Shaping a minibinder against a class II aldolase/adducin family protein

Target, a class II aldolase/adducin family protein from a candidate division WOR-3 bacterium: MLSYQSEREEIIRVLKILYEKDFIQANVGNVSVKVTENEILITPRGKRKAELNPEDILVVDMNGNVIEGTLDPSIELKTHLAWYRVKPGIGAIIHAHPPYTTAVSFYTPVESKPLMAELSDYLGLKLISIPYKKAGSAELEEEVSDKGALEGVYILILQKHGVLVAGKNLMDALNRLELLEFDMKIKVLKELVI

Starting binder, 82 residues: GLEEDLAFIAIVNERIAFAESLLRELQRHLRRLEASADPGDPDDRGFIAYARGAIREVKSMLRKLRRARAARRRQYERRRRQ

The two are predicted to dock like this:
Amino acid sequence: MLSYQSEREEIIRVLKILYEKDFIQANVGNVSVKVTENEILITPRGKRKAELNPEDILVVDMNGNVIEGTLDPSIELKTHLAWYRVKPGIGAIIHAHPPYTTAVSFYTPVESKPLMAELSDYLGLKLISIPYKKAGSAELEEEVSDKGALEGVYILILQKHGVLVAGKNLMDALNRLELLEFDMKIKVLKELVI
Amino acid sequence: GLEEDLAFIAIVNERIAFAESLLRELQRHLRRLEASADPGDPDDRGFIAYARGAIREVKSMLRKLRRARAARRRQYERRRRQ
Repeated sequence: MLSYQSEREEIIRVLKILYEKDFIQANVGNVSVKVTENEILITPRGKRKAELNPEDILVVDMNGNVIEGTLDPSIELKTHLAWYRVKPGIGAIIHAHPPYTTAVSFYTPVESKPLMAELSDYLGLKLISIPYKKAGSAELEEEVSDKGALEGVYILILQKHGVLVAGKNLMDALNRLELLEFDMKIKVLKELVI
Repeated sequence: GLEEDLAFIAIVNERIAFAESLLRELQRHLRRLEASADPGDPDDRGFIAYARGAIREVKSMLRKLRRARAARRRQYERRRRQ
């Protein structure tokens, strides 16, 4: 019997949603869920995320050691762990490539004001852009540790790459990611109308 | 002239289609949020409020686009008859 079966199944459902929304494709993307103070679940590297089964999800400790699972963890594992260490209260992290958000990130640091500015403080939709750093690199870990610790920051725009989105749980992180991409689509539409 | 009028209408039609698709996506998203929400959770209330505000904004932009199209269509018809 696999540990954390319910949480594994939730990850699988969310990966299918991300794929359906075109936020991940092929082997791109990774998702983690904090299941205890010392352990997380994380997606494996090199696999098509929409085709994963619950047994493909890894249990990893906060030092990066694989506790349960036979596949290699995401190349972004250390980046996820960095955020969990510096921001108490987050329980899930999604890395994805939402098309409109990613495209906007190529021009300048995304300085986003959500459509409903007063709600941004309640939802943590404040956006911080991180200059391009290689995925899985120590430089990316450092930026995430630094910027991810800031109050009210649950969305990190990885310039020319994608996004990292945190939440108190997996559905919370998914909701923030979906609203981010809607906000970017509306921003693009607003530029075309005006 | 007539060529410019038609080009403008074609561009606005594309923008209307984009906005209509976005509105449908937002409305589906709102239904999902409402179906899964814990009414006592302020984050869930916030997600719903945000989605409703986004829908209102897109509807406002759609109204502007449709008015612009109607005005340019009238101008095109006037010019075409001359």

The site is a mostly helical surface where the target's greasy Leu123, Leu179, Phe182, Ile186 and Leu189 lie among charged residues such as Lys168, Glu178, Asp183 and Lys185. The binder meets it with two helices. All structures and binding changes here come from a computational model, and none has been measured. Each candidate is made from, and compared with, the working design, meaning the best so far.

Is binding to the target enhanced by the Leu26Phe and Phe47Ile variant? Prediction: no, greatly diminished. In the starting binder, Leu26 on the first helix rests against the target's Phe182, and Phe47 on the second covers a patch including target Leu123, Asn175 and Leu179. The edited binder cannot be placed reliably, so its contacts cannot tell us whether the added ring or the lost one matters more.

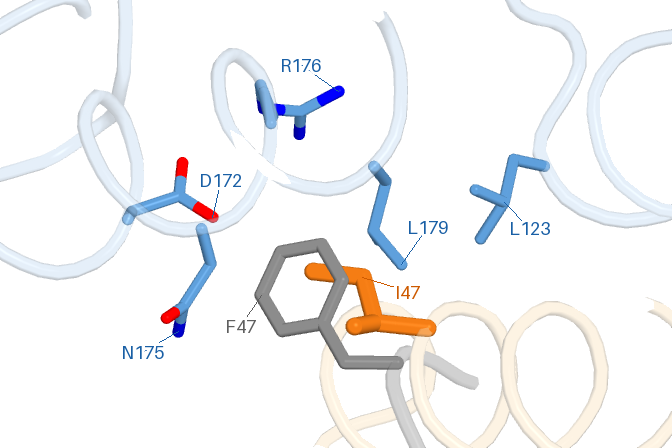
Phe47Ile, with the old side chain in gray, the new one in orange, and target residues including Leu123, Asn175 and Leu179 in blue. Throughout, dashed lines are the polar contacts of just the one model drawn; only those that persist from model to model count as bonds in the text.

Do Gly46Ala and Met61Leu leave the binder's affinity intact? Prediction: no, affinity actually increases. Both sit on the second helix. Gly46 hardly reaches the target, whereas alanine's methyl group meets target Tyr122 and Leu123, and the binder's Asp43 gains a hydrogen bond to that tyrosine. Leu61 keeps methionine's contacts with target Leu189, Lys190 and Val193. Alanine may fill a gap and steady the helix, though neither edit is tested alone. Both enter the working design.

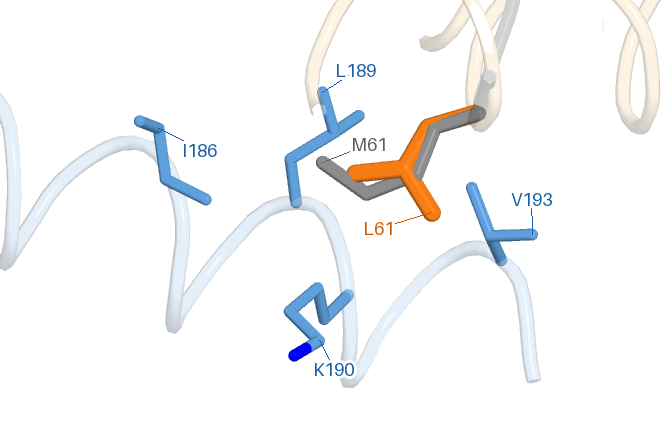
Met61Leu beside the target's Ile186, Leu189, Lys190 and Val193.

True or false: Leu26Met strengthens binding to the target. Prediction: false; binding is essentially unchanged. Methionine lies against the target's Phe182 just as leucine does, suggesting that either flexible, greasy side chain serves. Nearby, the binder's Glu25 gains a salt bridge to target Lys21, while its Leu22 loses target Ile186. The working design keeps leucine.

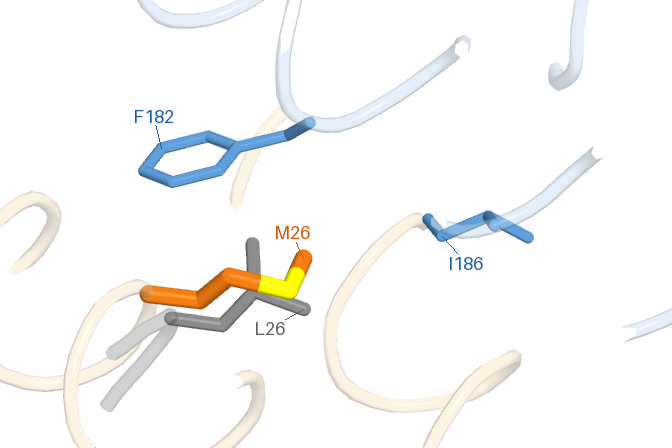
Leu26Met with target residues Phe182 and Ile186.

Does the Leu22Gln and Glu25Val variant bind the target more tightly? Prediction: no, far more weakly. On the first helix, Leu22 nestles among the target's Phe182, Lys185 and Ile186, while Glu25 touches Phe182 and pairs with the charge of Lys185. The variant has no dependable bound arrangement. Putting a polar amide on a greasy patch and removing a salt bridge could each contribute.

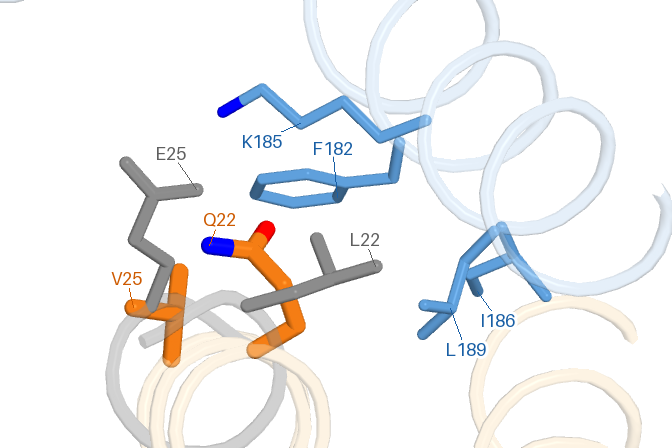
Leu22Gln and Glu25Val near the target's Phe182, Lys185 and Ile186.

Does affinity survive Arg32Lys and Ala49Ser? Prediction: yes, it is intact. Arg32, on the first helix, forms a salt bridge with target Glu178 but also sits near the like charge of target Lys21; lysine makes no lasting contact. On the second helix, Ser49 rests on target Leu119, which alanine only grazes. Small gains and losses may cancel, and neither edit is kept.

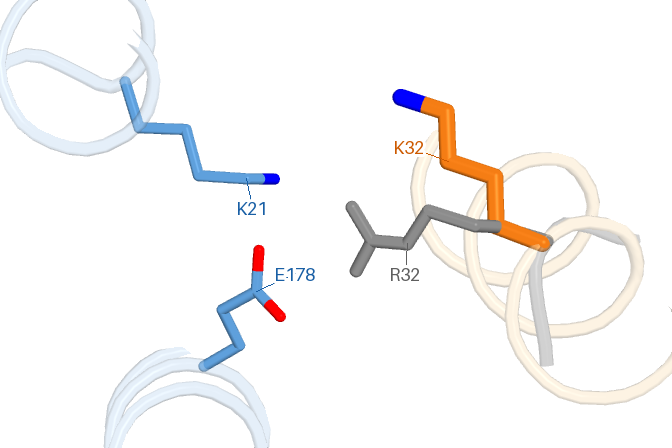
Arg32Lys with the target's Lys21 and Glu178.

True or false: Phe18Val improves binding. Prediction: false; binding gets weaker. The ring of Phe18 extends from the first helix to the target's Tyr100, Lys185 and Leu189, and valine reaches only Leu189. The binder's Ala19, Leu61 and Lys64 lose contacts too. Being hydrophobic is apparently not enough here without the reach of a larger side chain.

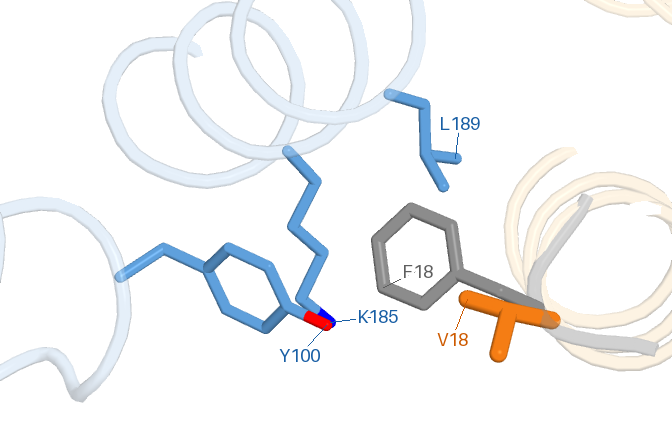
Phe18Val beside the target's Tyr100, Lys185 and Leu189.

Is binding enhanced by Phe18Leu together with Tyr50Pro? Prediction: no, sharply diminished. No trustworthy complex emerges. Tyr50, on the second helix, ordinarily lies among the target's Met116, Leu119, Leu123, Leu125 and Leu179 and hydrogen bonds to its Asp183. Proline can supply neither that bulk nor that bond, and it tends to break helices. It is a plausible cause, but the ring at binder position 18 disappears as well.

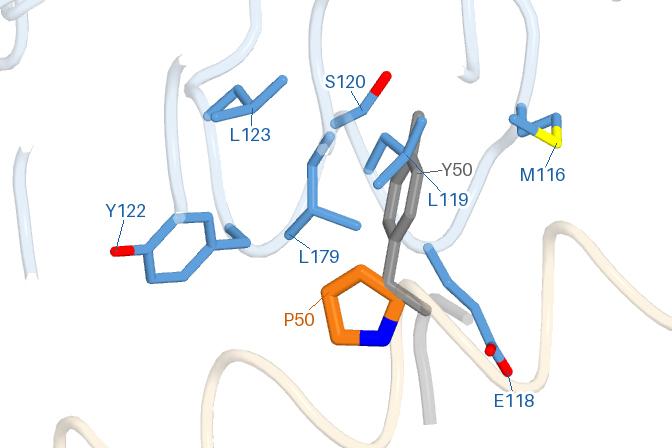
Tyr50Pro amid target residues including Met116, Leu119, Leu123 and Leu179.

Do His29Leu and Phe47Gln leave affinity intact? Prediction: no, affinity drops. Leu29, on the first helix, keeps histidine's contacts with target Glu178 and Phe182 and adds Leu179. Gln47 still touches Leu179 and hydrogen bonds to target Asp172, but gives up the ring's packing on target Leu123 and Asn175. The binder's Asp43 also loses its links to target Tyr122 and Lys168, although other salt bridges form. The new polar contacts may be poor compensation for the ring, but the two edits cannot be separated.

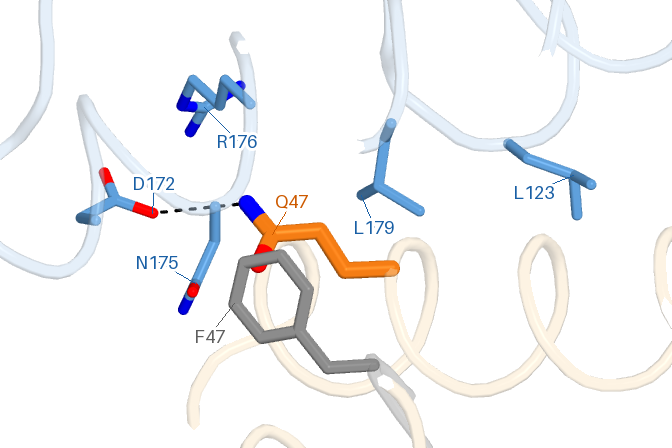
Phe47Gln with the target's Leu123, Asp172, Asn175 and Leu179.

True or false: His29Ile strengthens binding. Prediction: false; binding weakens. Histidine lies against both Glu178 and Phe182 of the target, while isoleucine retains only Phe182. A side chain that branches close to the backbone seems to cover this surface less well than a flat ring does.

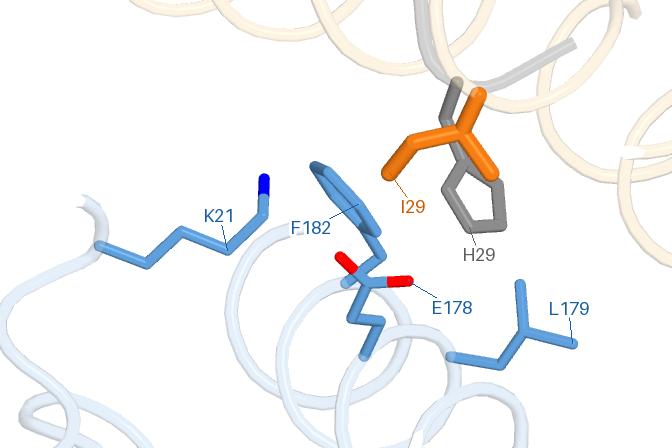
His29Ile near the target's Glu178, Leu179 and Phe182.

Is binding enhanced by the Leu26Phe and Leu65Lys variant? Prediction: no, diminished. Phe26 adds target Ile186 to its contact with Phe182. On the second helix, Lys65 trades leucine's contact with target Val193 for Leu189 and Ile194, hydrogen bonding to the latter's backbone. However, the binder's Arg15 loses a backbone hydrogen bond to target Leu192, its Phe18 leaves target Lys185, and its Leu22 leaves Phe182. The new contacts may come at the cost of shifting the first helix.

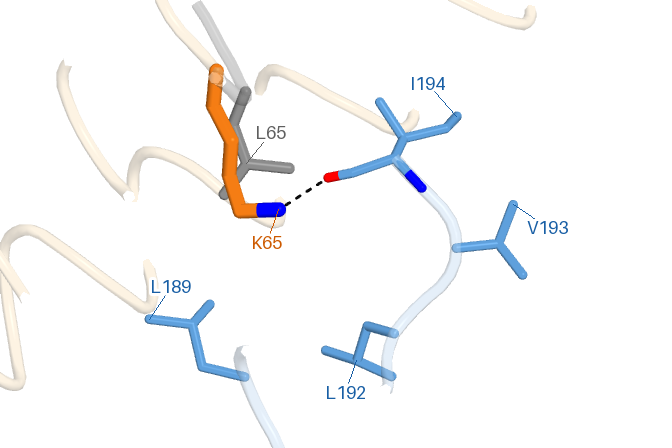
Leu65Lys beside the target's Leu189, Val193 and Ile194.

Does His29Phe leave the binder's affinity intact? Prediction: no, affinity actually rises. Phenylalanine keeps histidine's contacts with target Glu178 and Phe182 and extends to Asn175 and Leu179. A larger, nonpolar ring probably suits this spot because it can lie across both the greasy residues and the carbon stems of the polar ones. Phe29 joins Ala46 and Leu61 in the working design.

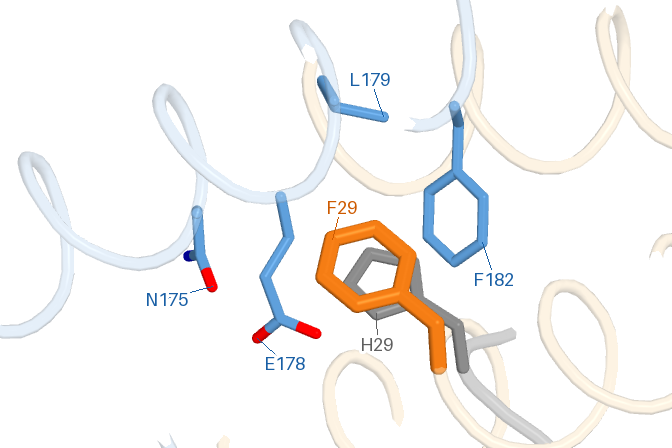
His29Phe with the target's Asn175, Glu178, Leu179 and Phe182.

True or false: Leu22Ala with Ala54Arg strengthens binding. Prediction: false; binding gets much weaker. Alanine at 22 loses leucine's hold on target Phe182, Lys185 and Ile186. On the second helix, where Ala54 only brushes the target, arginine reaches its Ile186 and forms a salt bridge with its Asp183. That bridge does not rescue the pair; lost packing, the difficulty of fitting arginine, or both could be responsible.

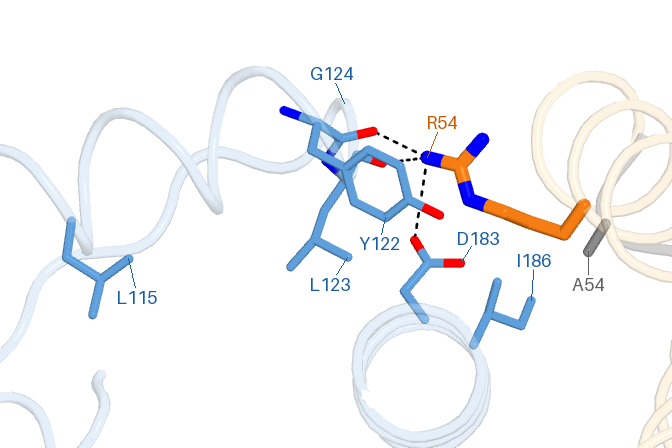
Ala54Arg near target residues including Leu115, Asp183 and Ile186.

Is binding enhanced by Ala68Trp? Prediction: no, essentially unaltered. Ala68, farther along the second helix, has no stable contact, while tryptophan reaches Val193 and Ile194 at the end of the target chain. Packing at this exposed edge may simply be worth little. The working design keeps alanine.

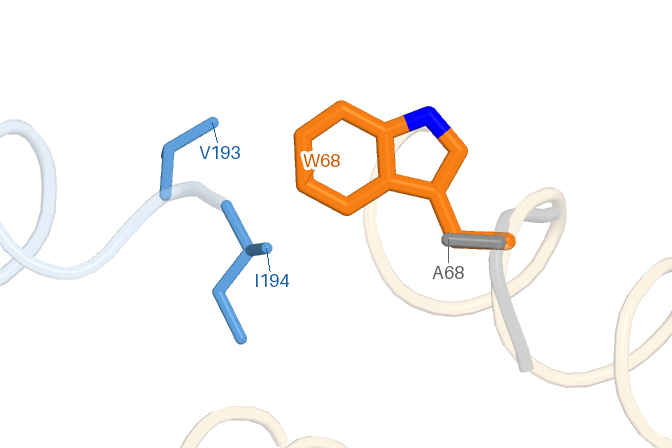
Ala68Trp beside the target's Val193 and Ile194.

Does Asp43Leu preserve affinity? Prediction: yes, affinity is intact. Early in the second helix, Asp43 hydrogen bonds to target Tyr122 and forms a salt bridge with Lys168, but sits close to the target's negative Asp172. Leucine gives up those bonds, escapes the repulsion, and leans on target Leu123 and Lys168. The trade appears even, and Asp43 stays.

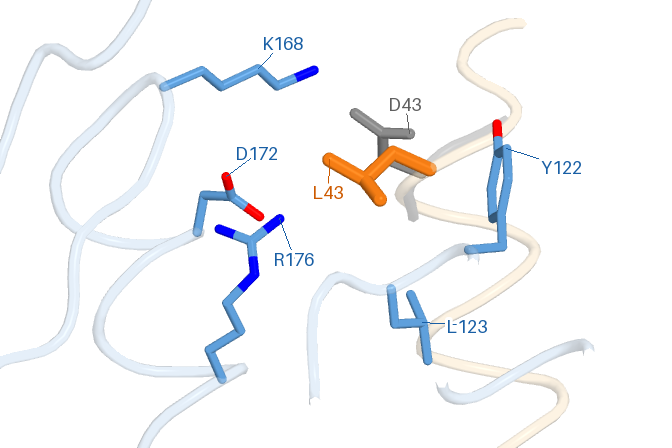
Asp43Leu with the target's Tyr122, Leu123, Lys168 and Asp172.

True or false: Phe29Val tightens binding. Prediction: false; binding gets weaker. Valine touches only the target's Phe182, abandoning Asn175, Glu178 and Leu179. This echoes isoleucine at the same position and supports the idea that breadth of coverage matters more here than greasiness alone.

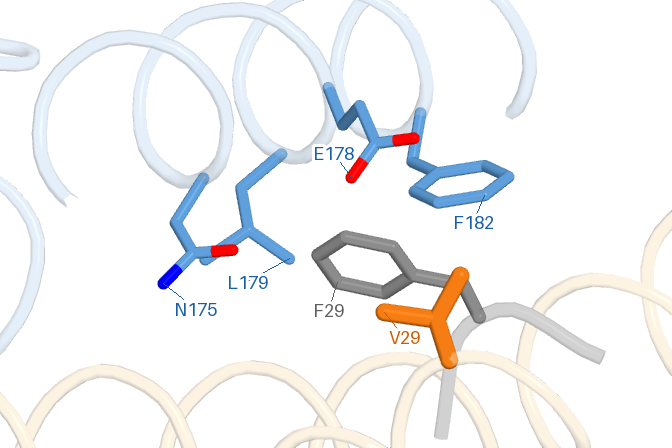
Phe29Val near the target's Asn175, Glu178, Leu179 and Phe182.

Is binding to the target enhanced by Leu22Val? Prediction: no, about the same. Valine keeps leucine's contact with target Lys185 but loses Phe182 and Ile186, so the contacts do not readily explain the tolerance. The result also cautions against blaming lost packing at binder position 22 alone for the earlier paired edits. Leucine is retained.

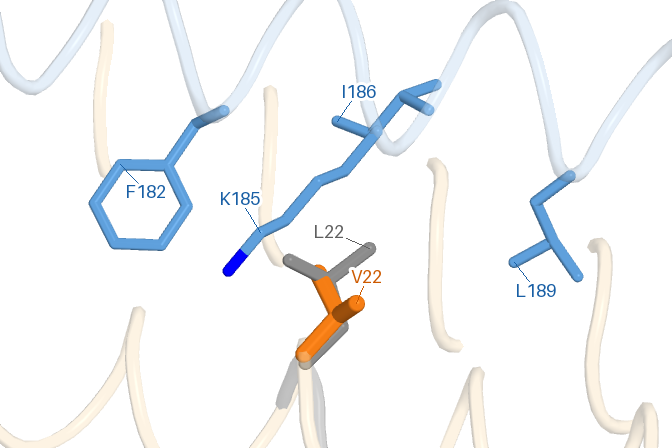
Leu22Val with the target's Phe182, Lys185 and Ile186.

Do Arg15Ile and Val58Trp leave affinity intact? Prediction: no, affinity drops steeply. On the first helix, Ile15 touches target Val193 in place of arginine's Leu192. On the second, Trp58 spreads beyond valine's partner, target Ile186, onto Lys185 and Leu189. Meanwhile the binder's Ala19 loses Leu189 and its Leu22 loses Ile186. Tryptophan may be crowding out its neighbours, though the arginine edit could share responsibility.

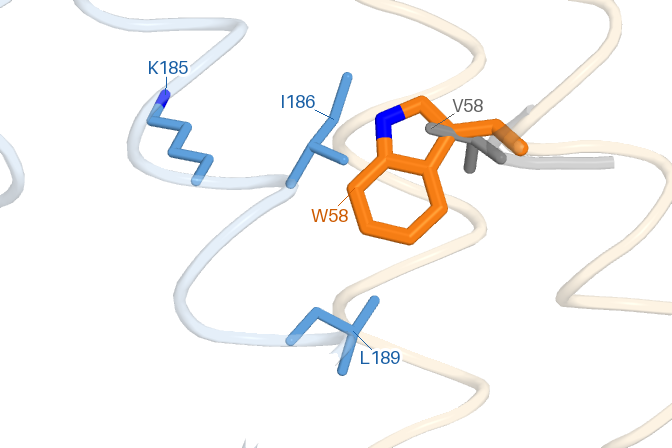
Val58Trp against the target's Lys185, Ile186 and Leu189.

True or false: Leu22Lys with Glu25Ala strengthens binding. Prediction: false; binding becomes far weaker. Lys22 loses leucine's packing on target Phe182 and Ile186 and puts a positive charge beside the target's Lys185. Ala25 still touches Phe182 but cannot form glutamate's salt bridge to that lysine. Together the edits replace attraction with repulsion, a likely reason for the decline.

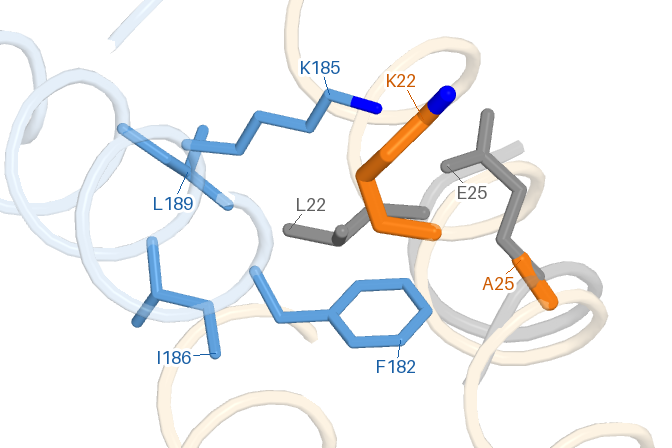
Leu22Lys and Glu25Ala near the target's Phe182, Lys185 and Ile186.

The best design overall carries His29Phe, Gly46Ala and Met61Leu. It is predicted to bind far better than the starting binder, with a confidently modelled interface.

Final binder: GLEEDLAFIAIVNERIAFAESLLRELQRFLRRLEASADPGDPDDRAFIAYARGAIREVKSLLRKLRRARAARRRQYERRRRQ

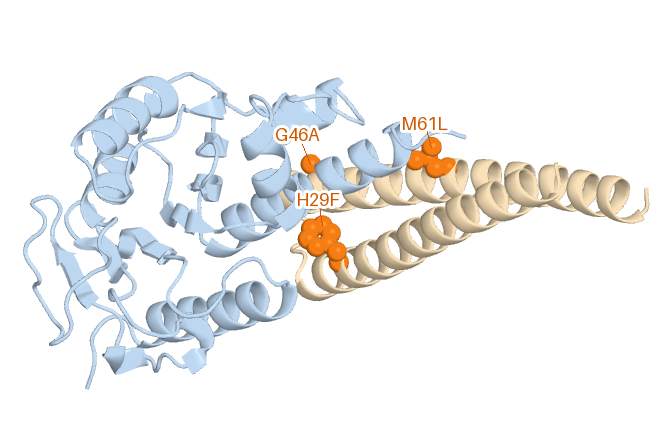
The whole final complex, with the target in pale blue, the binder in pale orange, and side chains that differ from the start as orange spheres.

For this target, the predictions favor broad aromatic side chains over the greasy surface, with smaller nonpolar ones between them. The clearest evidence is for phenylalanine at binder position 18, against target Tyr100, Lys185 and Leu189, and at 29, across target Asn175, Glu178, Leu179 and Phe182. The binder's Phe47 and Tyr50 also look worth keeping for their coverage of target Leu123 and Leu179 and the tyrosine's hydrogen bond to Asp183, although each was changed only alongside another edit.

Around these rings, the predictions favor leucine or valine at binder position 22, leucine or methionine at 26, and the pairing of Ala46 with Leu61. Glu25 offers a matching charge for the target's Lys185. Binder positions 32, 43, 49 and 68 tolerate the replacements tried, without a predicted gain.

The predictions argue against valine at binder position 18 and valine or isoleucine at 29. With less certainty, because the edits came in pairs, they also discourage polar or positive residues at 22, proline at 50, and added bulk at 26, 54 or 58. A new contact or salt bridge is no guarantee of stronger predicted binding, especially when it displaces packing that is already in place.